The target is a bacterial protein annotated as containing a 5-hmdU DNA kinase helical domain. Its sequence, which may cover only one domain, is: MPDLNNFPQYFRKYSWDAKHALYGYPADKYDQFEWIASLERRFNWLRKNCEKGKTASIYLLKEMIQWGGSQNGTLQKFEDGIEQHNIQQLVLDTVSNLSSPEKAIEAALKFPGMGLTYASKMLRFLDPERYGALDRRIRKAFSERLPEVLPKIYDAYDQSMVTGYVAFTEYLDHLKQKLDKEIITRPKCNLPLGSGDSKWRAADIEMAIFCWAESDDL

The site is a helical surface bearing basic and aromatic side chains, bordered by a tyrosine-rich loop. The starting design is a 66-residue minibinder: MKSLLEKLDDFSMSVLEKIEDLSDKDAKKVLKAAQKEFNKFVKAGGDPDDIDVDRVVDIAKRYINR

Computed backbone of the complex, before any changes:
């Protein structure tokens, strides 16, 4: 298990090479935390309004994929699949199941072009209290340094992705409980937007783990 | 006291809600034009809370017909 005393430092250092924000947002005005806060706020709107948010669903999902870097042509694959899927129904199914990690990730994996990385990013933005993104960098770090945390995950095998993501979600909740018990607080930031809050959310813990994964720390 | 980013987020979602009747291509154009109007209004010293979202959407829809 990573040293929890380093998590505030890892969280503060969180960054990656992200693309410009979508439409009307001046890319040079907002840092990574501000872009994340904006996405969380707009995805919170989508969660609360998903029955009337078809257009919002498509554009927010595109922006999320752009934020994530669109590896392996994910944005194009999503765009190509829009007409062959009921995107609004897929969002509704995902939102309806957010209380169940297993059912939530099963629903999120049905979106066109989305594997575990982007399905988990969607859950992370829809419900950052419960979910974190499980990208390849984090998966690699667990397999190499903490192989007993997650079961093996195979990208061509939905059951392994679901089982692995449920285990990841349980691990994030476990770390949250330990951070709270040891009175290790998150650095203050604008997450959620406008709060000034210092409590660890599952997504915040994942952001710290992302930086740990980039380091050589054990 | 919402920040300018929070107000732009609220505005953008209000626009998207009002253009569900448009194709994805046209909705993209309308949203982009509406956000430009938001930024112009703020640059001129306007309070974003005073923006008439319906009027901005109407103007933006006319723009895509040019």
């Amino acid at each position: 298990m990573p040293d929890l005393n380093n998590f505030p430092q890892y969280f503060r250092k969180y960054s990656w090479d992200a693309k410009h924000a979508l439409y009307g947002y001046p890319a040079d005005k907002y840092d990574q935390f501000e872009w994340i806060a904006s996405l969380e706020r707009r995805f919170n709107w989508l969660r609360k309004n998903c029955e009337k948010g078809k257009t919002a669903s498509i554009y927010l999902l595109k922006e999320m994929i752009q934020w994530g870097g669109s590896q392996n042509g994910t944005l194009q694959k999503f765009e190509d699949g829009i007409e062959q899927h009921n995107i609004q129904q897929l969002v509704l199914d995902t939102v309806s199941n957010l209380s169940s990690p297993e059912k939530a990730i099963e629903a999120a994996l049905k979106f066109p072009g989305m594997g575990l990385t982007y399905a988990s990013k969607m859950l992370r933005f829809l419900d950052p209290e419960r979910y974190g993104a499980l990208d390849r960098r984090i998966r690699k770090a667990f397999s190499e340094r903490l192989p007993e945390v997650l079961p093996k995950i195979y990208d061509a095998y939905d059951q392994s992705m679901v089982t692995g993501y449920v285990a990841f979600t349980e691990y994030l909740d476990h770390l949250k409980q330990k951070l709270d018990k040891e009175i290790i607080t998150r650095p203050k930031c604008n997450l959620p937007l406008g709060s000034g809050d210092s409590k660890w959310r599952a997504a915040d813990i994942e952001m710290a783990i992302f930086c740990w994964a980039e380091s050589d720390d054990l | 006291m919402k920040s300018l980013l929070e107000k732009l987020d609220d505005f953008s979602m209000s626009v998207l809600e009002k253009i569900e009747d448009l194709s994805d291509k046209d909705a993209k154009k309308v949203l982009k034009a509406a956000q430009k109007e938001f930024n112009k209004f703020v640059k001129a010293g306007g309070d974003p809370d005073d923006i008439d979202v319906d009027r901005v959407v109407d103007i933006a829809k006319r723009y895509i017909n040019r």

All structures and effects on binding described here are computed, and none has been tested by experiment.

The binder's first helix runs from the target's Tyr25, past Ser38, Arg41 and Arg42, to Trp45 and Ala56. The loop that follows meets the target's Lys54 and Thr55, and the second helix returns along Tyr59, Tyr23 and Gly24. Each variant is made from and compared with the incumbent, the best design so far, initially the starting design.

D9Y/S12R alters the first helix. Binder Asp9 hydrogen-bonds to the target's Tyr25 and Ser38, lies against Arg41 and forms a salt bridge with Arg42, while Ser12 only grazes Tyr25. The result is a large predicted loss. No reliable pose emerges, so new contacts cannot be assigned, but removing an acid and adding a base beside the target's arginines is plausibly unfavorable.

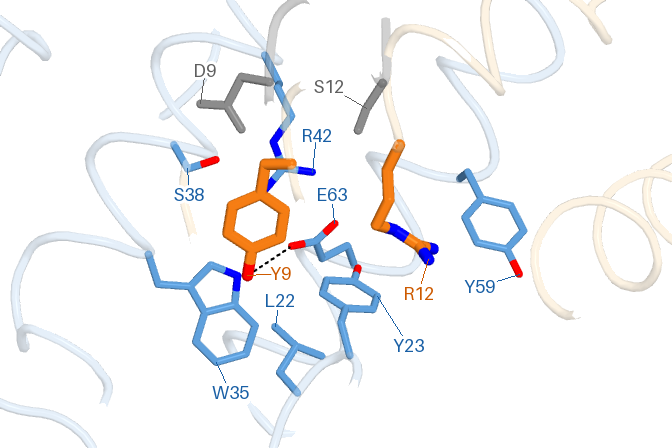
D9Y/S12R, with old side chains in gray, new ones in orange and target residues, including Ser38, Arg42 and Tyr59, in blue. Only one of the repeated predictions is pictured each time, with dashes for its possible hydrogen bonds; the description keeps to bonds found in a majority of the models.

D9Q alone replaces the same hydrogen-bonded, ion-paired aspartate with a longer, neutral amide. The calculation strongly disfavors it and cannot place the binder with confidence. Polarity alone is apparently insufficient here, which suggests that the charge of aspartate, its short reach or both matter.

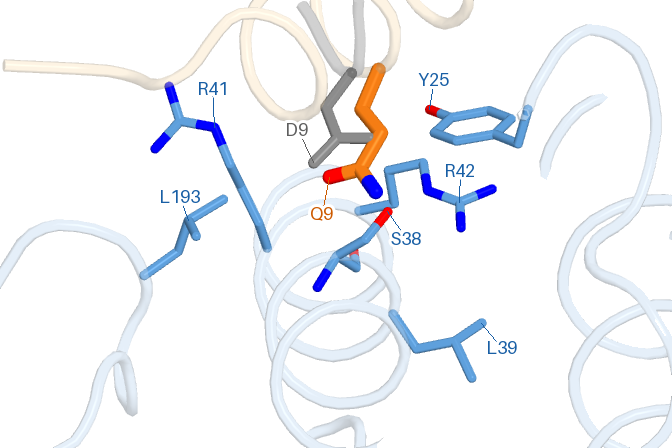
D9Q laid onto the earlier pose, beside target Tyr25, Ser38, Arg41 and Arg42.

K32R changes a second-helix lysine that brushes the target's Tyr23. The prediction is essentially unchanged, and the incumbent stays. Arginine makes the same marginal contact, and the loss of a hydrogen bond from binder Gln35 to the Tyr23 backbone seems to cost little.

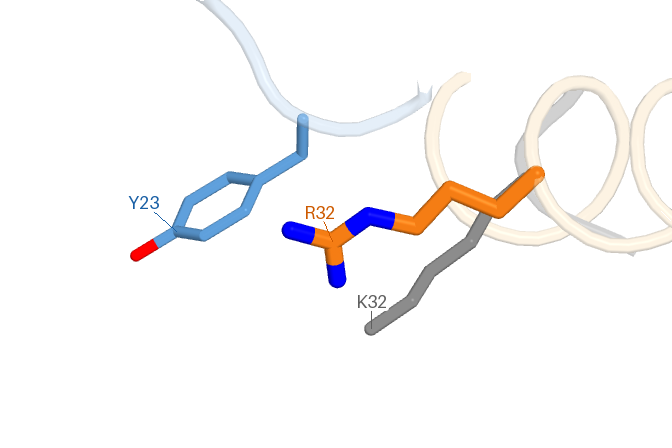
K32R beside target Tyr23.

D9E/L16V lengthens the acid facing the target's Ser38 and Arg42 and shortens a first-helix leucine that rests on Ala56 and Tyr59. This variant comes out far behind in the prediction. The pose shifts: Glu9 pairs with Arg41 instead of Arg42 and loses the Tyr25 hydrogen bond, Val16 adds contact with Thr55, and binder Leu5 leaves the target's Tyr30 and Glu34. The longer acid may displace the helix, though valine could share the blame.

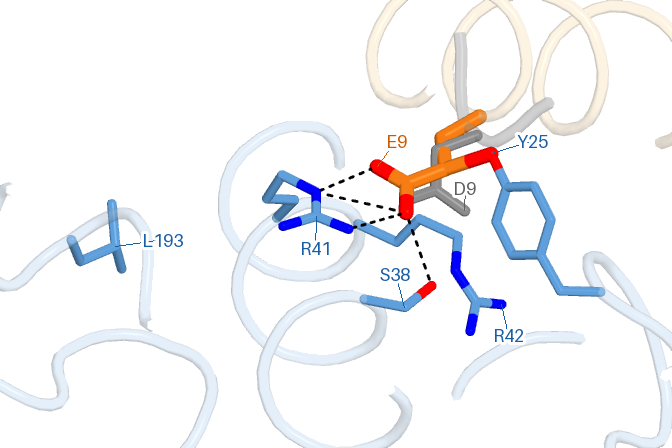
D9E among target Tyr25, Ser38, Arg41 and Arg42.

L8M/D24W involves Leu8, which lies on the target's Tyr25, and second-helix Asp24, which touches Ile58 and hydrogen-bonds through its backbone to Tyr59. The pair is predicted to be harmless but no improvement, and is not kept. Met8 stays on Tyr25, and Trp24 spreads over Ile58, Tyr59 and Lys62. Any benefit may be offset by the lost hydrogen bond and by binder Lys28, now close to the like-charged Lys62.

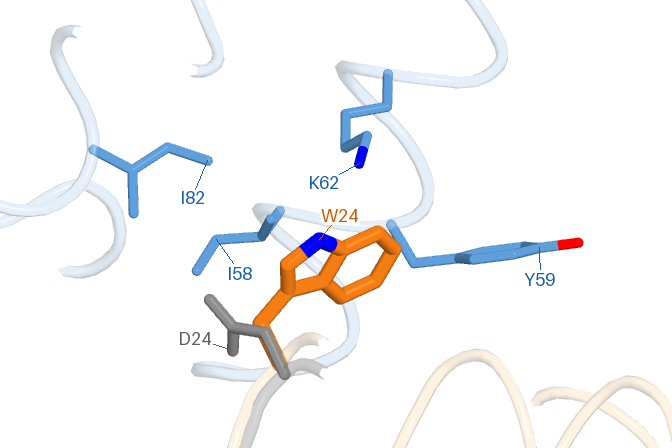
D24W with target Ile58, Tyr59, Lys62 and Ile82.

E6K/D10E reverses the charge of Glu6, salt-bridged to the target's Arg41, and extends Asp10, which scarcely reaches that residue. The calculation is indifferent, so the incumbent stands. Lys6 still lies against Arg41, Glu10 has no steady partner, and binder Gln35 loses its hydrogen bonds to the target backbone. The ion pair at position 6 thus appears dispensable.

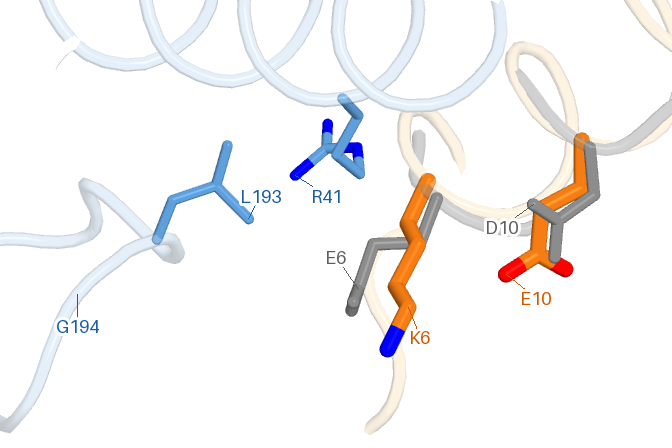
E6K/D10E near target Arg41, Leu193 and Gly194.

D9W/D24M puts hydrophobic side chains in place of the aspartate facing the target's Ser38 and Arg42 and the one beside Ile58. It is expected to hurt greatly, and no dependable pose is found. An indole probably fits poorly in the polar surroundings of position 9, although the effect of Met24 is not isolated.

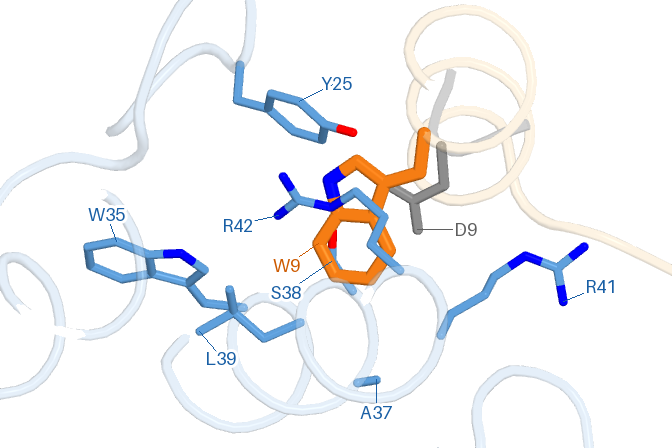
D9W laid onto the earlier pose, with target Tyr25, Ser38, Arg41 and Arg42.

E6F/D9E changes the binder acids that pair with the target's Arg41 and Arg42, respectively. The predicted loss is large, and the binder's position is left uncertain. Since position 6 tolerates lysine, suspicion falls on Glu9: keeping the charge may not compensate for an extra methylene group.

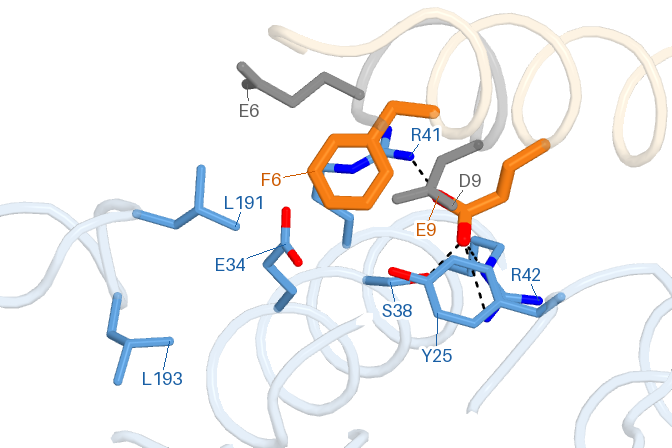
E6F/D9E with target Tyr25, Glu34, Ser38, Arg41 and Arg42.

D9P/K28L replaces the Arg42-paired aspartate together with second-helix Lys28, which lies against the target's Tyr23 and Tyr59 and hydrogen-bonds to the latter through its backbone. The variant is disfavored by the calculation. Pro9 still touches Ser38, Arg41 and Arg42, but without hydrogen bonds or a salt bridge, and Leu28 makes no lasting contact. The missing polar interactions are a likely cause.

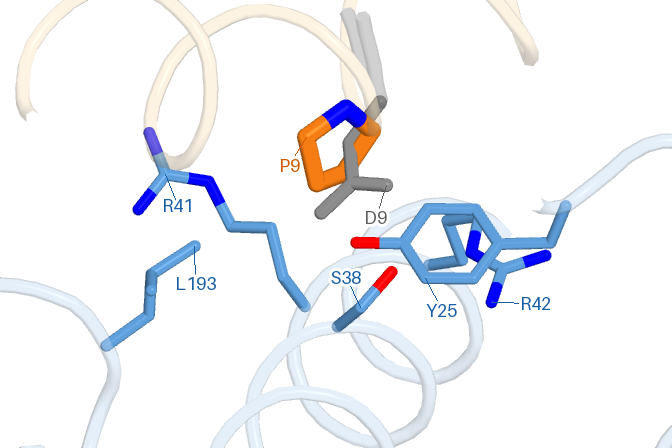
D9P beside target Tyr25, Ser38, Arg41 and Arg42.

M13Y/K32I changes Met13, a first-helix residue nestled among the target's Arg42, Trp45 and Leu60, and Lys32, at the edge of Tyr23. It is predicted to be very harmful. With no trustworthy pose, the reason is conjecture, but a recess that accepts flexible methionine may have no room for a rigid ring.

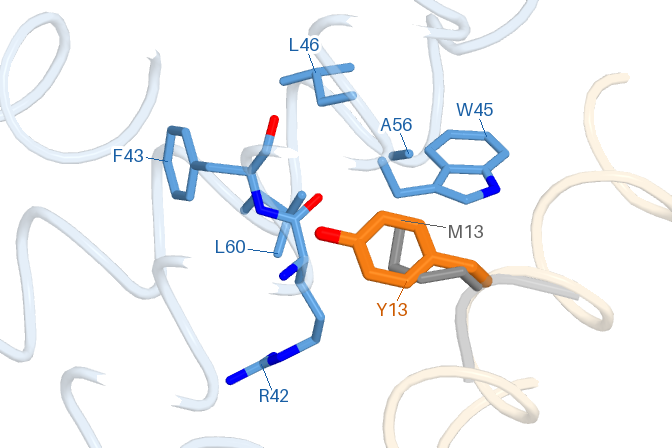
M13Y laid onto the earlier pose, among target Arg42, Trp45, Ala56 and Leu60.

L8M/E20Y alters the leucine on the target's Tyr25 and the loop residue Glu20, which hydrogen-bonds to the backbone of Lys54 and Thr55 and to the Thr55 side chain. The variant falls far behind in the prediction. Tyr20 loses these bonds and merely skims Lys52, while Met8 moves to Gly24. Because L8M is tolerated alongside D24W, the lost loop anchor is the likelier explanation.

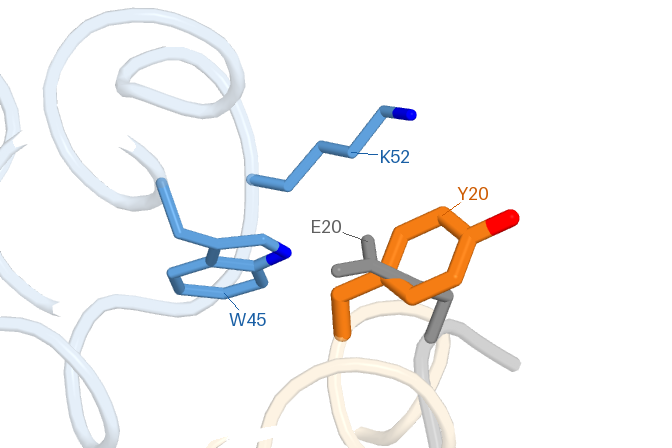
E20Y, with the old binder laid onto the new pose, near target Trp45 and Lys52.

K28E/Q35V modifies the second helix, where Lys28 lies on the target's Tyr23 and Tyr59, and Gln35 hydrogen-bonds to the backbone of Tyr23 and Gly24. It brings a predicted gain and becomes the incumbent. Glu28 forms a salt bridge with the target's Lys62, and Val35 rests on Gly24. Removing a positive charge near Lys62 plausibly helps, but the contributions of the two mutations cannot be separated.

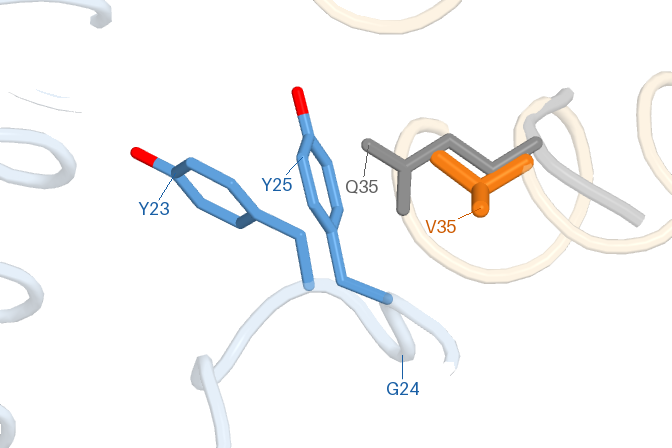
Q35V against target Tyr23, Gly24 and Tyr25.

K25Y/E28I replaces binder Lys25, which has no steady contact, and the glutamate newly paired with Lys62. It comes out level in the prediction and is not carried forward. The new tyrosine finds no partner, Ile28 lies against the target's Tyr23 and Lys62, and binder Ser12 gains contact with target Tyr25. Nonpolar packing can apparently stand in for the salt bridge.

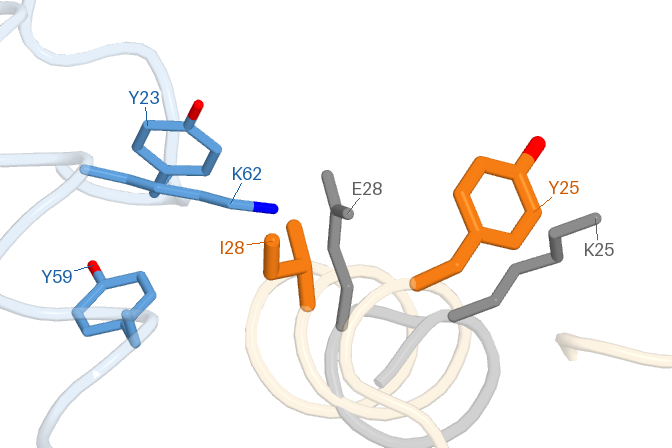
K25Y/E28I with target Tyr23, Tyr59 and Lys62.

E20D/E28D shortens both the loop acid that holds the target's Lys54 and Thr55 and the acid paired with Lys62. The calculation favors this variant, which takes over as incumbent. Asp20 retains the hydrogen bonds, and the binder backbone at Asp20 and Leu22 now also bonds to Lys54. Asp28 exchanges the salt bridge for packing and a hydrogen bond with Tyr23. A shorter side chain may draw the loop closer, though either mutation could account for the gain.

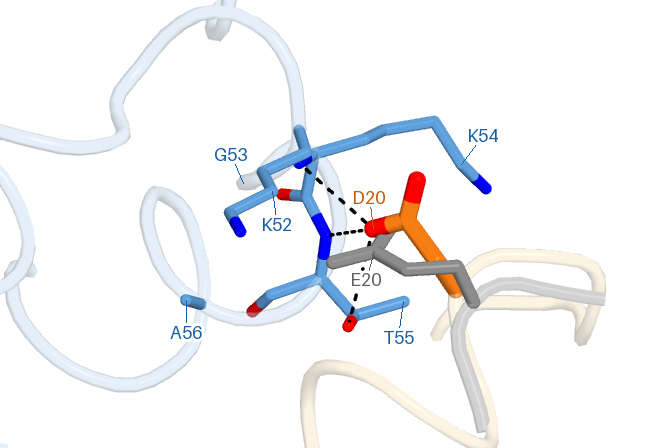
E20D alongside the target segment from Lys52 to Ala56.

L16S puts a small polar residue in place of the leucine that contacts the target's Thr55, Ala56 and Tyr59. The mutation is expected to help, and it is kept. Ser16 still touches Thr55 and Ala56, while binder Ser12 and Met13 now reach Tyr59, Ser12 with a hydrogen bond. Less bulk may let the helix settle against this tyrosine, outweighing the loss of Asp20's bond to the Lys54 backbone and of a salt bridge between binder Asp24 and Lys62.

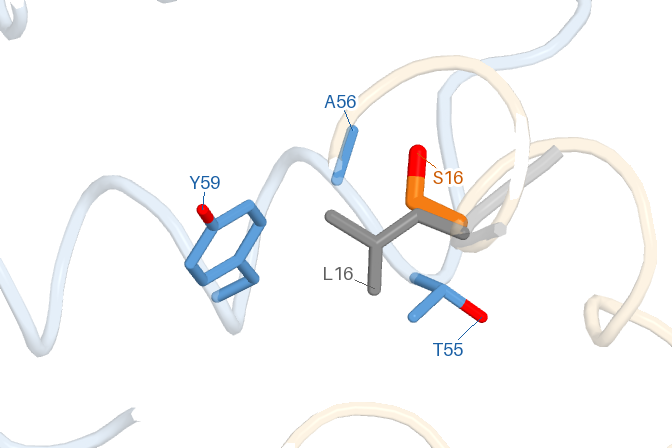
L16S with target Thr55, Ala56 and Tyr59.

L8A/S12H trims the leucine on the target's Tyr25 and enlarges Ser12, which now hydrogen-bonds to both Tyr25 and Tyr59. A predicted loss follows. Ala8 still touches Tyr25, and His12 contacts both rings but bonds only to Tyr59. Elsewhere, binder Glu17, Val35 and Asn39 lose contacts with Lys52, Tyr25 and Gly24, respectively. Histidine may crowd the tyrosines, or alanine may offer too little surface.

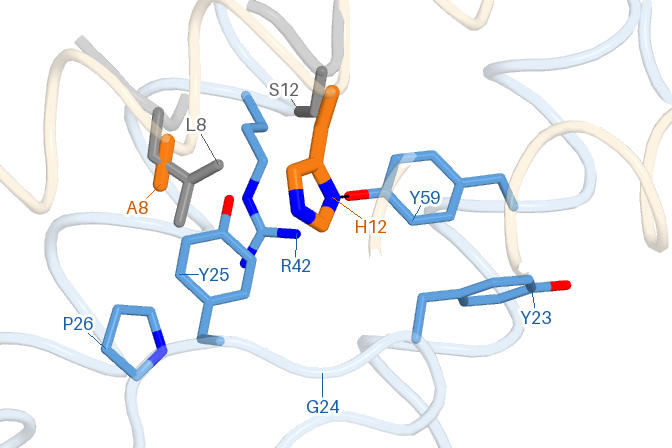
L8A/S12H among target Tyr23, Gly24, Tyr25, Arg42 and Tyr59.

K36E/D54K reverses charges in the binder's second and third helices, at residues with no steady target contact. The predicted effect is neutral, and the incumbent is retained. Neither new side chain engages the target, which probably explains the indifference.

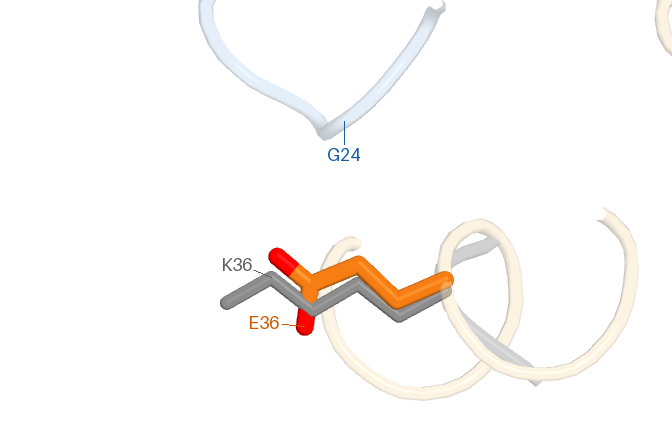
K36E with target Gly24.

The best design overall carries L16S/E20D/K28D/Q35V relative to the start. It comes out far ahead of the starting design in the prediction, with a confidently modeled interface. Its sequence is: MKSLLEKLDDFSMSVSEKIDDLSDKDADKVLKAAVKEFNKFVKAGGDPDDIDVDRVVDIAKRYINR

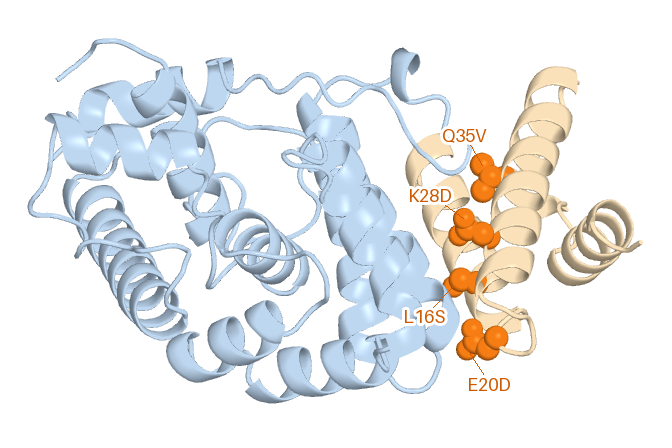
The final complex, with the target in pale blue, the binder in pale orange and the side chains changed by L16S/E20D/K28D/Q35V as orange spheres.

For this target, the predictions favor short acids at binder positions 9 and 20. Asp9 links the target's Tyr25 and Ser38 with Arg41 and Arg42, and every variant that replaces it falls behind, even with glutamate. Position 20 holds the Lys54 and Thr55 segment with either acid, aspartate being the one in the best design. Between these anchors, the favored helix presents flexible Met13 to Trp45 and Leu60, with small serines at 12 and 16 that appear to allow a close approach to Tyr59. Leu5 and Leu8 cover the target's Tyr25.

On the second helix, the calculation prefers designs with an acid or isoleucine at 28, near the target's Tyr23 and Lys62, together with valine at 35 against the tyrosine-rich loop. The main thing to avoid is replacing Asp9. Paired mutations also argue, less directly, against aromatic rings at 13 and 20, large residues at 12 and lysine at 28. Changes at peripheral binder positions such as 10, 25, 36 and 54 bring no predicted benefit.